# Reshaping a minibinder for a doublecortin domain

Our target was the doublecortin domain of the serine/threonine-protein kinase GL21140 from Drosophila persimilis.

Target sequence: HRIKFYRNGDRFYPGITIPVSNERYRSFESLYEDLTRLLEENVKIPGAVRTIYDMVGKKITALEELEDGQSYVCSCNNENFKKVDYN

Starting binder: NKIIIRRLKKIVFIYLNIIFYYIDKGETEEAMKYIKELHHKTQDPILSLEGKGKISKEDEIYFDSIDKYLISIYKKLQ

Every structure and every effect on binding described here was computed, and none was measured in an experiment.

## 1. L47N

We began in the binder's second helix with L47N, replacing a leucine that rested against the target's Glu79 and Lys82. The swap was a predicted loss for binding, so leucine stayed. The variant could not be placed reliably on the target, leaving no new contacts to inspect. Perhaps the small, polar asparagine was a poor partner for the carbon-rich stems of those charged side chains.

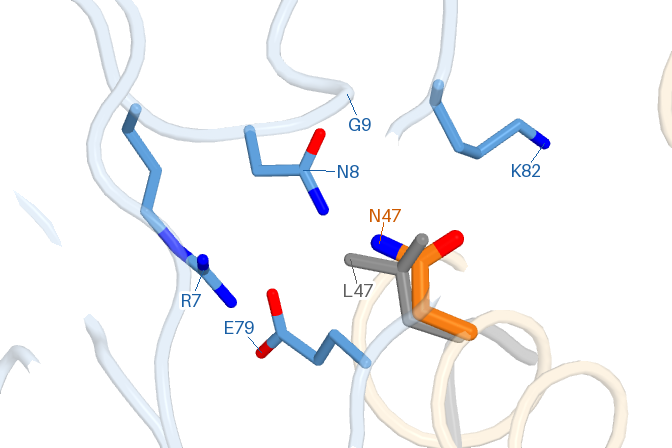
L47N, with the old side chain in gray, the new one in orange, and target residues, including Glu79 and Lys82, in blue. In every panel, a dashed line is a polar contact in that particular model; only those that persist from model to model count as bonds in the text.

## 2. Q43M and I71Y

This step paired Q43M, where helix 2 touched the target's Asp10, with I71Y, where helix 3 touched its Arg11 and Phe12. With both, the modelled complex seemed far more tightly bound, and this became the best design so far.

Met43 lay against the target's Arg7 as well as Asp10, while Tyr71 kept the isoleucine's partners and added a hydrogen bond to the target's Asn87. Either could have helped, and this step could not separate them.

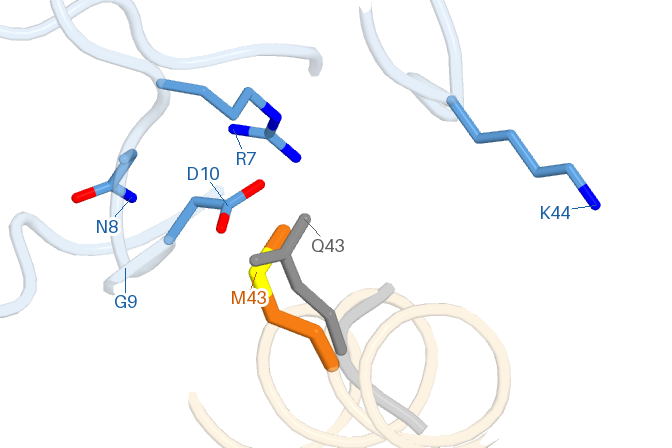
Q43M beside target residues including Arg7, Gly9 and Asp10.

## 3. Y71D

Next, Y71D put an aspartate where that tyrosine met the target's Arg11, Phe12 and Asn87. This binder was predicted to roughly match the best design so far, and Tyr71 stayed.

Asp71 formed a salt bridge with Arg11, but gave up Phe12 and Asn87 and sat near the target's negatively charged Asp85. Contacts elsewhere shifted too. Gains and losses may have balanced, which suggested that the ring was dispensable.

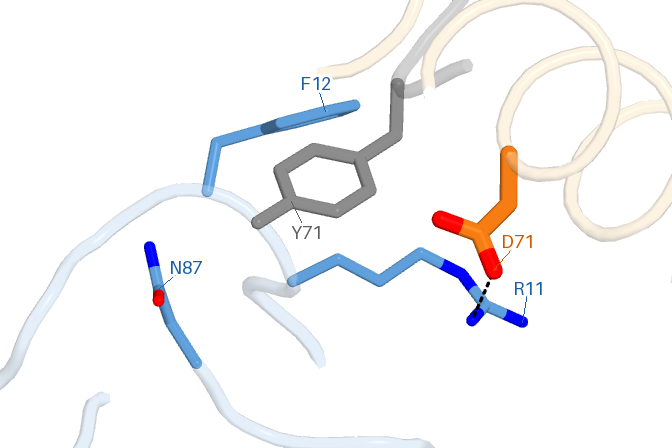
Y71D with the target's Arg11, Phe12 and Asn87.

## 4. D44N

Back in helix 2, D44N changed an aspartate that formed a salt bridge with the target's Arg7, touched its Pro46 and lay close to its Glu79. With this swap, the binder appeared in the prediction to bind more tightly, and we carried it forward.

Asn44 still touched Pro46, and it hydrogen-bonded to both Arg7 and the backbone of the target's Lys44. An amide can donate hydrogen bonds and escapes repulsion from Glu79, which together probably outweighed the lost salt bridge.

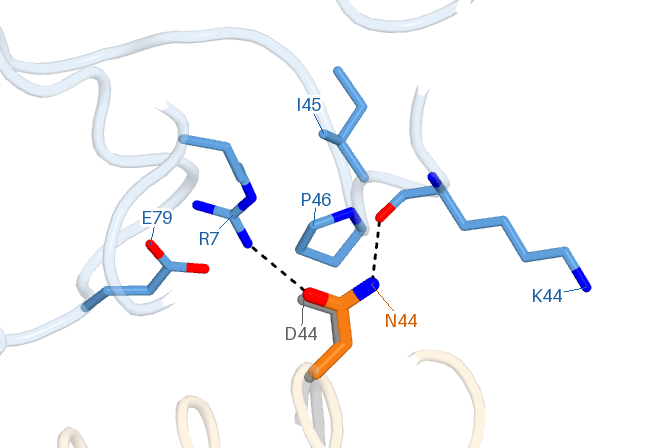
D44N among target residues including Arg7, Lys44, Pro46 and Glu79.

## 5. S65T

S65T added a methyl group to a helix 3 serine that had no lasting contact with the target. The swap was computed to be essentially binding-neutral and was left behind. Threonine found no partner either, and a new contact between the binder's Met43 and the target's Gly9 made no evident difference.

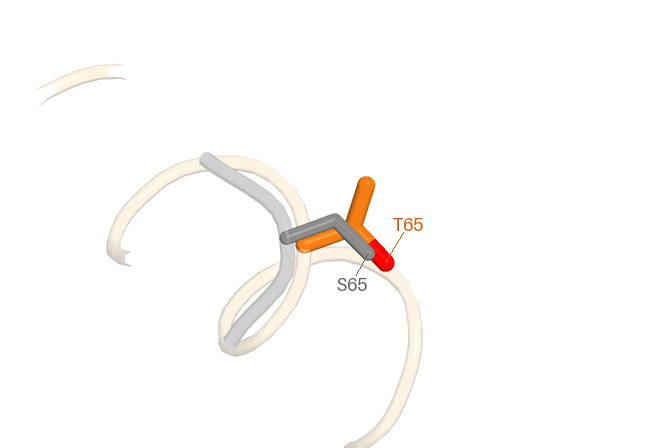
S65T, with no target residue near enough to draw.

## 6. E30K

E30K reversed a charge in helix 2, at a glutamate that did not engage the target. The modelled complex seemed about as tightly bound, so Glu30 remained. The binder's Met43 again reached the target's Gly9, but the lysine itself was presumably too distant for its charge to matter.

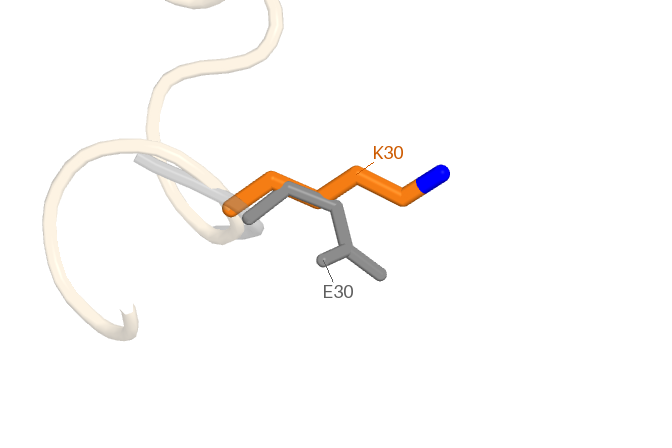
E30K, with no target residue within drawing range.

## 7. M43V

M43V put a short, branched side chain where methionine lay across the target's Arg7 and Asp10. In the prediction, this binder probably underperformed the best design so far, and we kept methionine.

Val43 only grazed the target's Gly9. Elsewhere, the binder's Glu50 settled against the target's Lys82, and its Tyr71 lost the hydrogen bond to the target's Asn87. Valine may simply have lacked the reach.

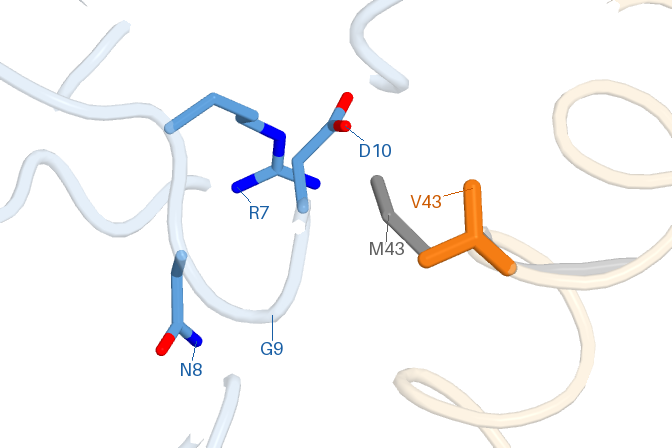
M43V facing the target's Arg7, Asn8, Gly9 and Asp10.

## 8. T28N and E30K

Here E30K returned alongside T28N, both at helix 2 positions without a regular target partner. The binder was predicted to hold the target about as tightly as before, and neither swap was kept. The new side chains also stayed clear of the interface, which likely explained the result.

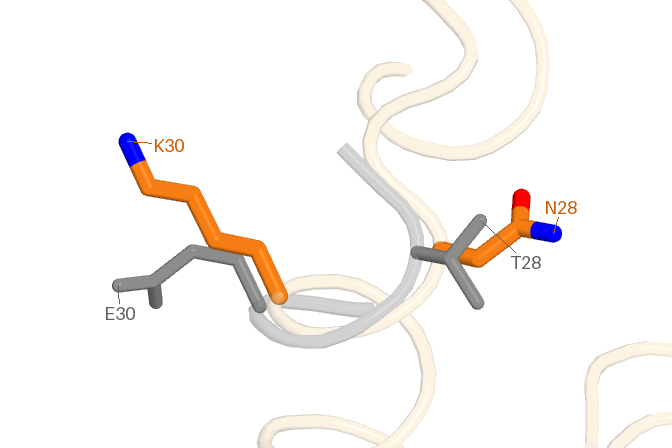
T28N and E30K, with no target residue close enough to show.

## 9. G51A

G51A changed a helix 2 glycine that just brushed the target's Asn78 and Asn80. The predicted effect on binding was neutral, and glycine stayed. Alanine skimmed the same pair plus the target's Glu79, so its methyl group apparently fitted without burying much surface.

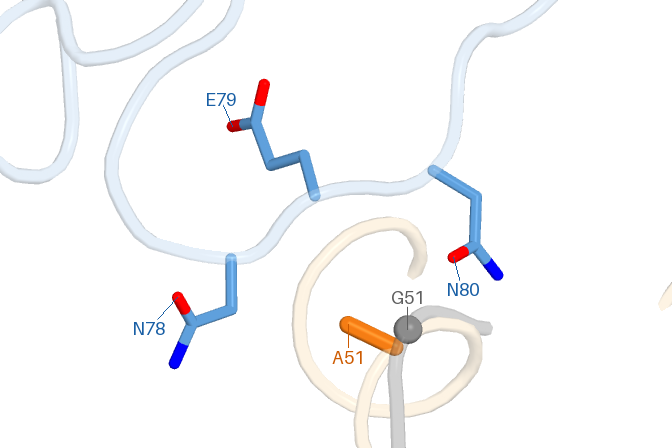
G51A near the target's Asn78, Glu79 and Asn80.

## 10. D64E and Y74K

In helix 3, D64E lengthened an acid paired with the target's Arg11, and Y74K replaced a ring resting on its Phe12. The computed complex seemed no more or less tightly bound, so both were set aside.

Glu64 formed salt bridges with the target's Arg11 and Lys82, and Lys74 still leaned on Phe12, while the binder's Lys68 slipped off Arg11. Both swaps may have been harmless, or one may have offset the other.

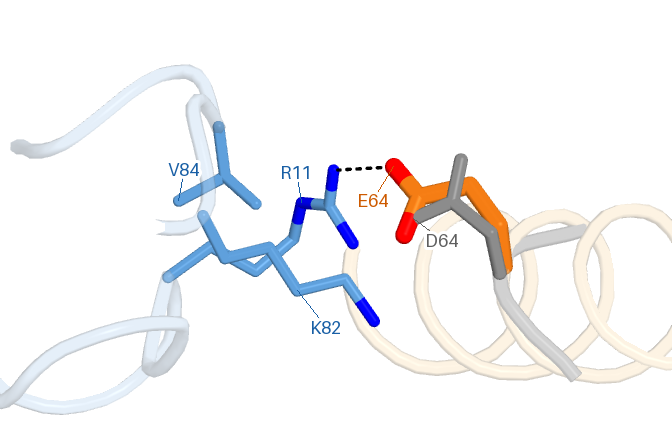
D64E with the target's Arg11, Lys82 and Val84.

## 11. K68E and Y71A

On the same helix, K68E reversed the charge of a lysine lying against the target's Arg11, while Y71A trimmed the tyrosine touching its Arg11, Phe12 and Asn87. This binder came out level with the best design so far in predicted binding and was not adopted.

Glu68 hardly reached Arg11, and Ala71 touched only that residue. Among other shifts, the binder's Asp64 moved its salt bridge from Arg11 to the target's Lys82. Again, the pair could have hidden opposing effects.

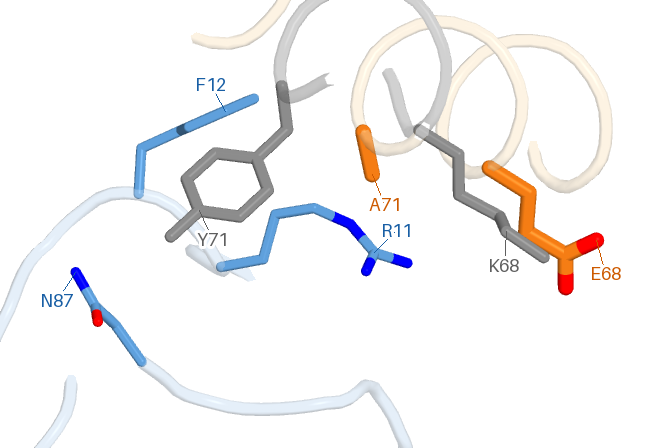
Y71A and K68E beside the target's Arg11, Phe12 and Asn87.

## 12. K68E

What about K68E alone, changing just the lysine against the target's Arg11? The modelled binder appeared to bind less tightly, so Lys68 stayed.

Glu68 did form a salt bridge with Arg11. However, the binder's Asp64 again left Arg11 for the target's Lys82, and its Tyr71 lost the bond to the target's Asn87. With the binder's Asp64 and Asp67 already serving that arginine, a third acid may have merely competed with them.

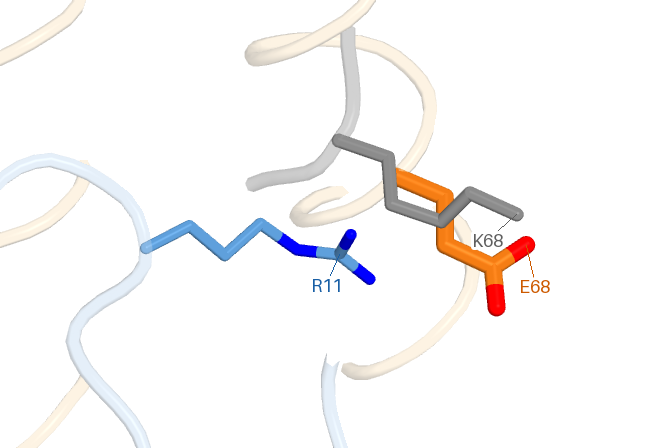
K68E next to the target's Arg11.

## 13. Y71A

And what about Y71A alone, removing the ring that met the target's Arg11, Phe12 and Asn87? It was a slight predicted gain for binding, and this became the best design so far.

Ala71 kept only Arg11, and the binder's Ile35 came off Phe12. Meanwhile, the binder's His39 left the target's Asp10, settled against Arg11 and hydrogen-bonded to the target backbone at Gly9 and Arg11. The smaller residue may have let the helices seat a little differently. This gain could also have masked the cost of K68E in step 11.

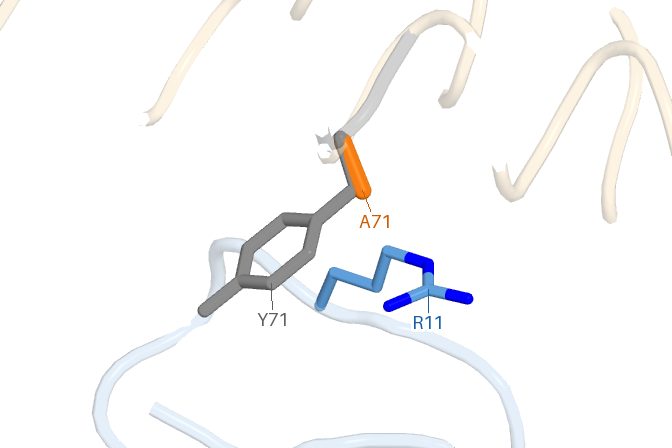
Y71A beside the target's Arg11, with the old binder laid onto the new pose.

## 14. L47H

L47H brought us back to the helix 2 leucine against the target's Glu79 and Lys82. With histidine, the predicted complex seemed far more loosely bound, and leucine was retained.

His47 touched the target's Gly9 and Lys82 but lost Glu79, and the binder's His39 lost both bonds to the target backbone. Taken with the asparagine result, this suggested that the site preferred a nonpolar side chain despite its charged surroundings.

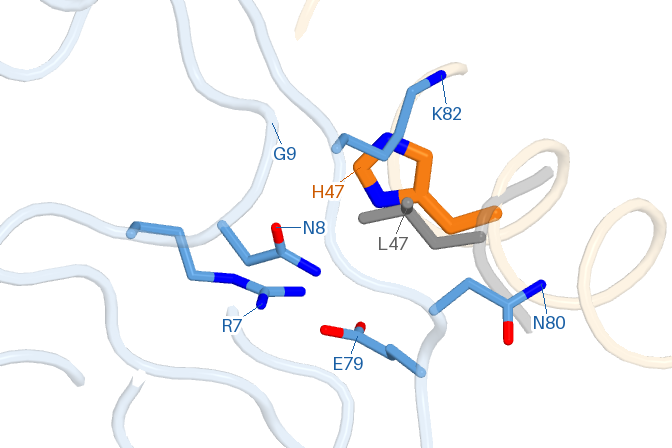
L47H among target residues including Gly9, Glu79 and Lys82.

## 15. N1D and M43F

N1D changed the binder's N-terminal loop residue, which had no stable target contact, and M43F replaced the methionine spanning the target's Arg7, Gly9 and Asp10. This binder was predicted to fall far short of the best design so far, and both swaps were dropped.

Asp1 found no partner, while Phe43 kept all three. Among nearby shifts, the binder's His39 lost its bond to the backbone of the target's Arg11. A rigid ring may have fitted less well than flexible methionine, but the contacts hardly explained so large a loss, and neither swap was tested alone.

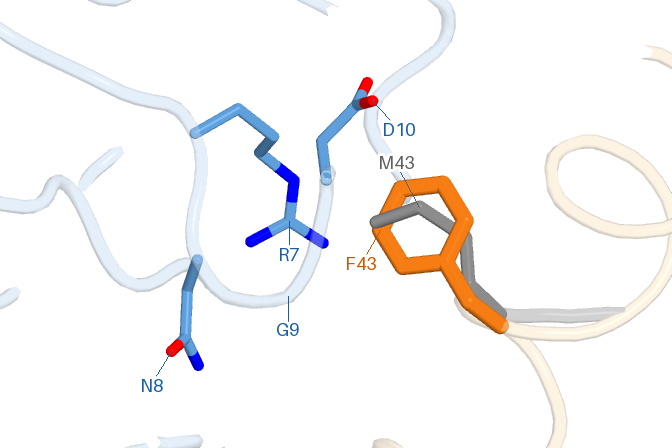
M43F against the target's Arg7, Asn8, Gly9 and Asp10.

## 16. Y74M

Y74M replaced the helix 3 tyrosine resting on the target's Phe12. In the computation, the binder appeared to hold the target less tightly, so tyrosine stayed.

Met74 still touched Phe12, but the binder's Ile35 replaced its Lys36 against that ring, and its His39 traded both backbone bonds for the target's Asp10. Tyrosine may have supported the better seating. Still, lysine had been tolerated here alongside D64E in an earlier design, so we could not call a ring essential.

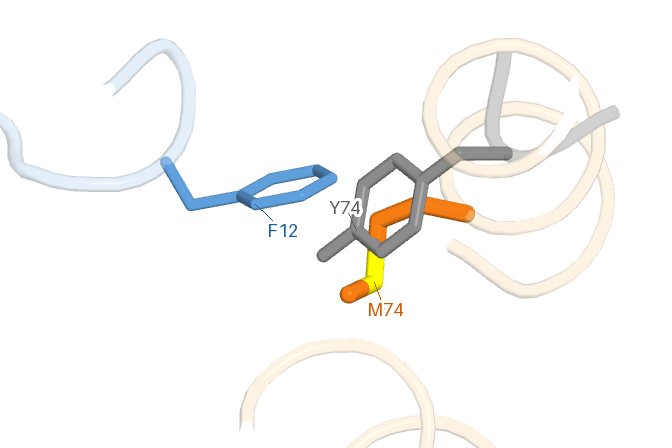
Y74M with the target's Phe12.

## What this target wants from a binder

The overall best design came from step 13. It carried Q43M, D44N and I71A relative to the start, and was predicted to bind far better, with a confidently modelled interface.

Final binder: NKIIIRRLKKIVFIYLNIIFYYIDKGETEEAMKYIKELHHKTMNPILSLEGKGKISKEDEIYFDSIDKYLASIYKKLQ

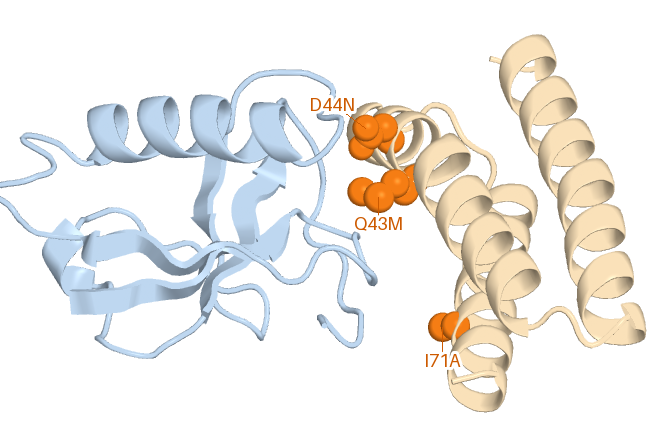
The final complex, with the target pale blue, the binder pale orange, and the side chains changed by Q43M, D44N and I71A as orange spheres.

So what did the predictions favor? On binder helix 2, they favored a long, flexible methionine at 43 across the target's Arg7, Gly9 and Asp10, a neutral amide at 44 bonding to its Arg7 and Lys44 backbone, and leucine at 47 against its Glu79 and Lys82. Around these, the binder's Lys36, His39, His40 and Glu50 also made contacts, although none was varied.

On binder helix 3, they favored keeping Lys68 near the target's Arg11, which the binder's Asp67 already paired with, and keeping Tyr74 against the target's Phe12. A small alanine sufficed at 71.

They argued against polar replacements at binder position 47, an acid at 44 or 68, methionine at 74 and, less certainly, valine or phenylalanine at 43. Swaps away from the interface offered no predicted benefit, and even beside a target arginine, an opposite charge was not always the favored partner.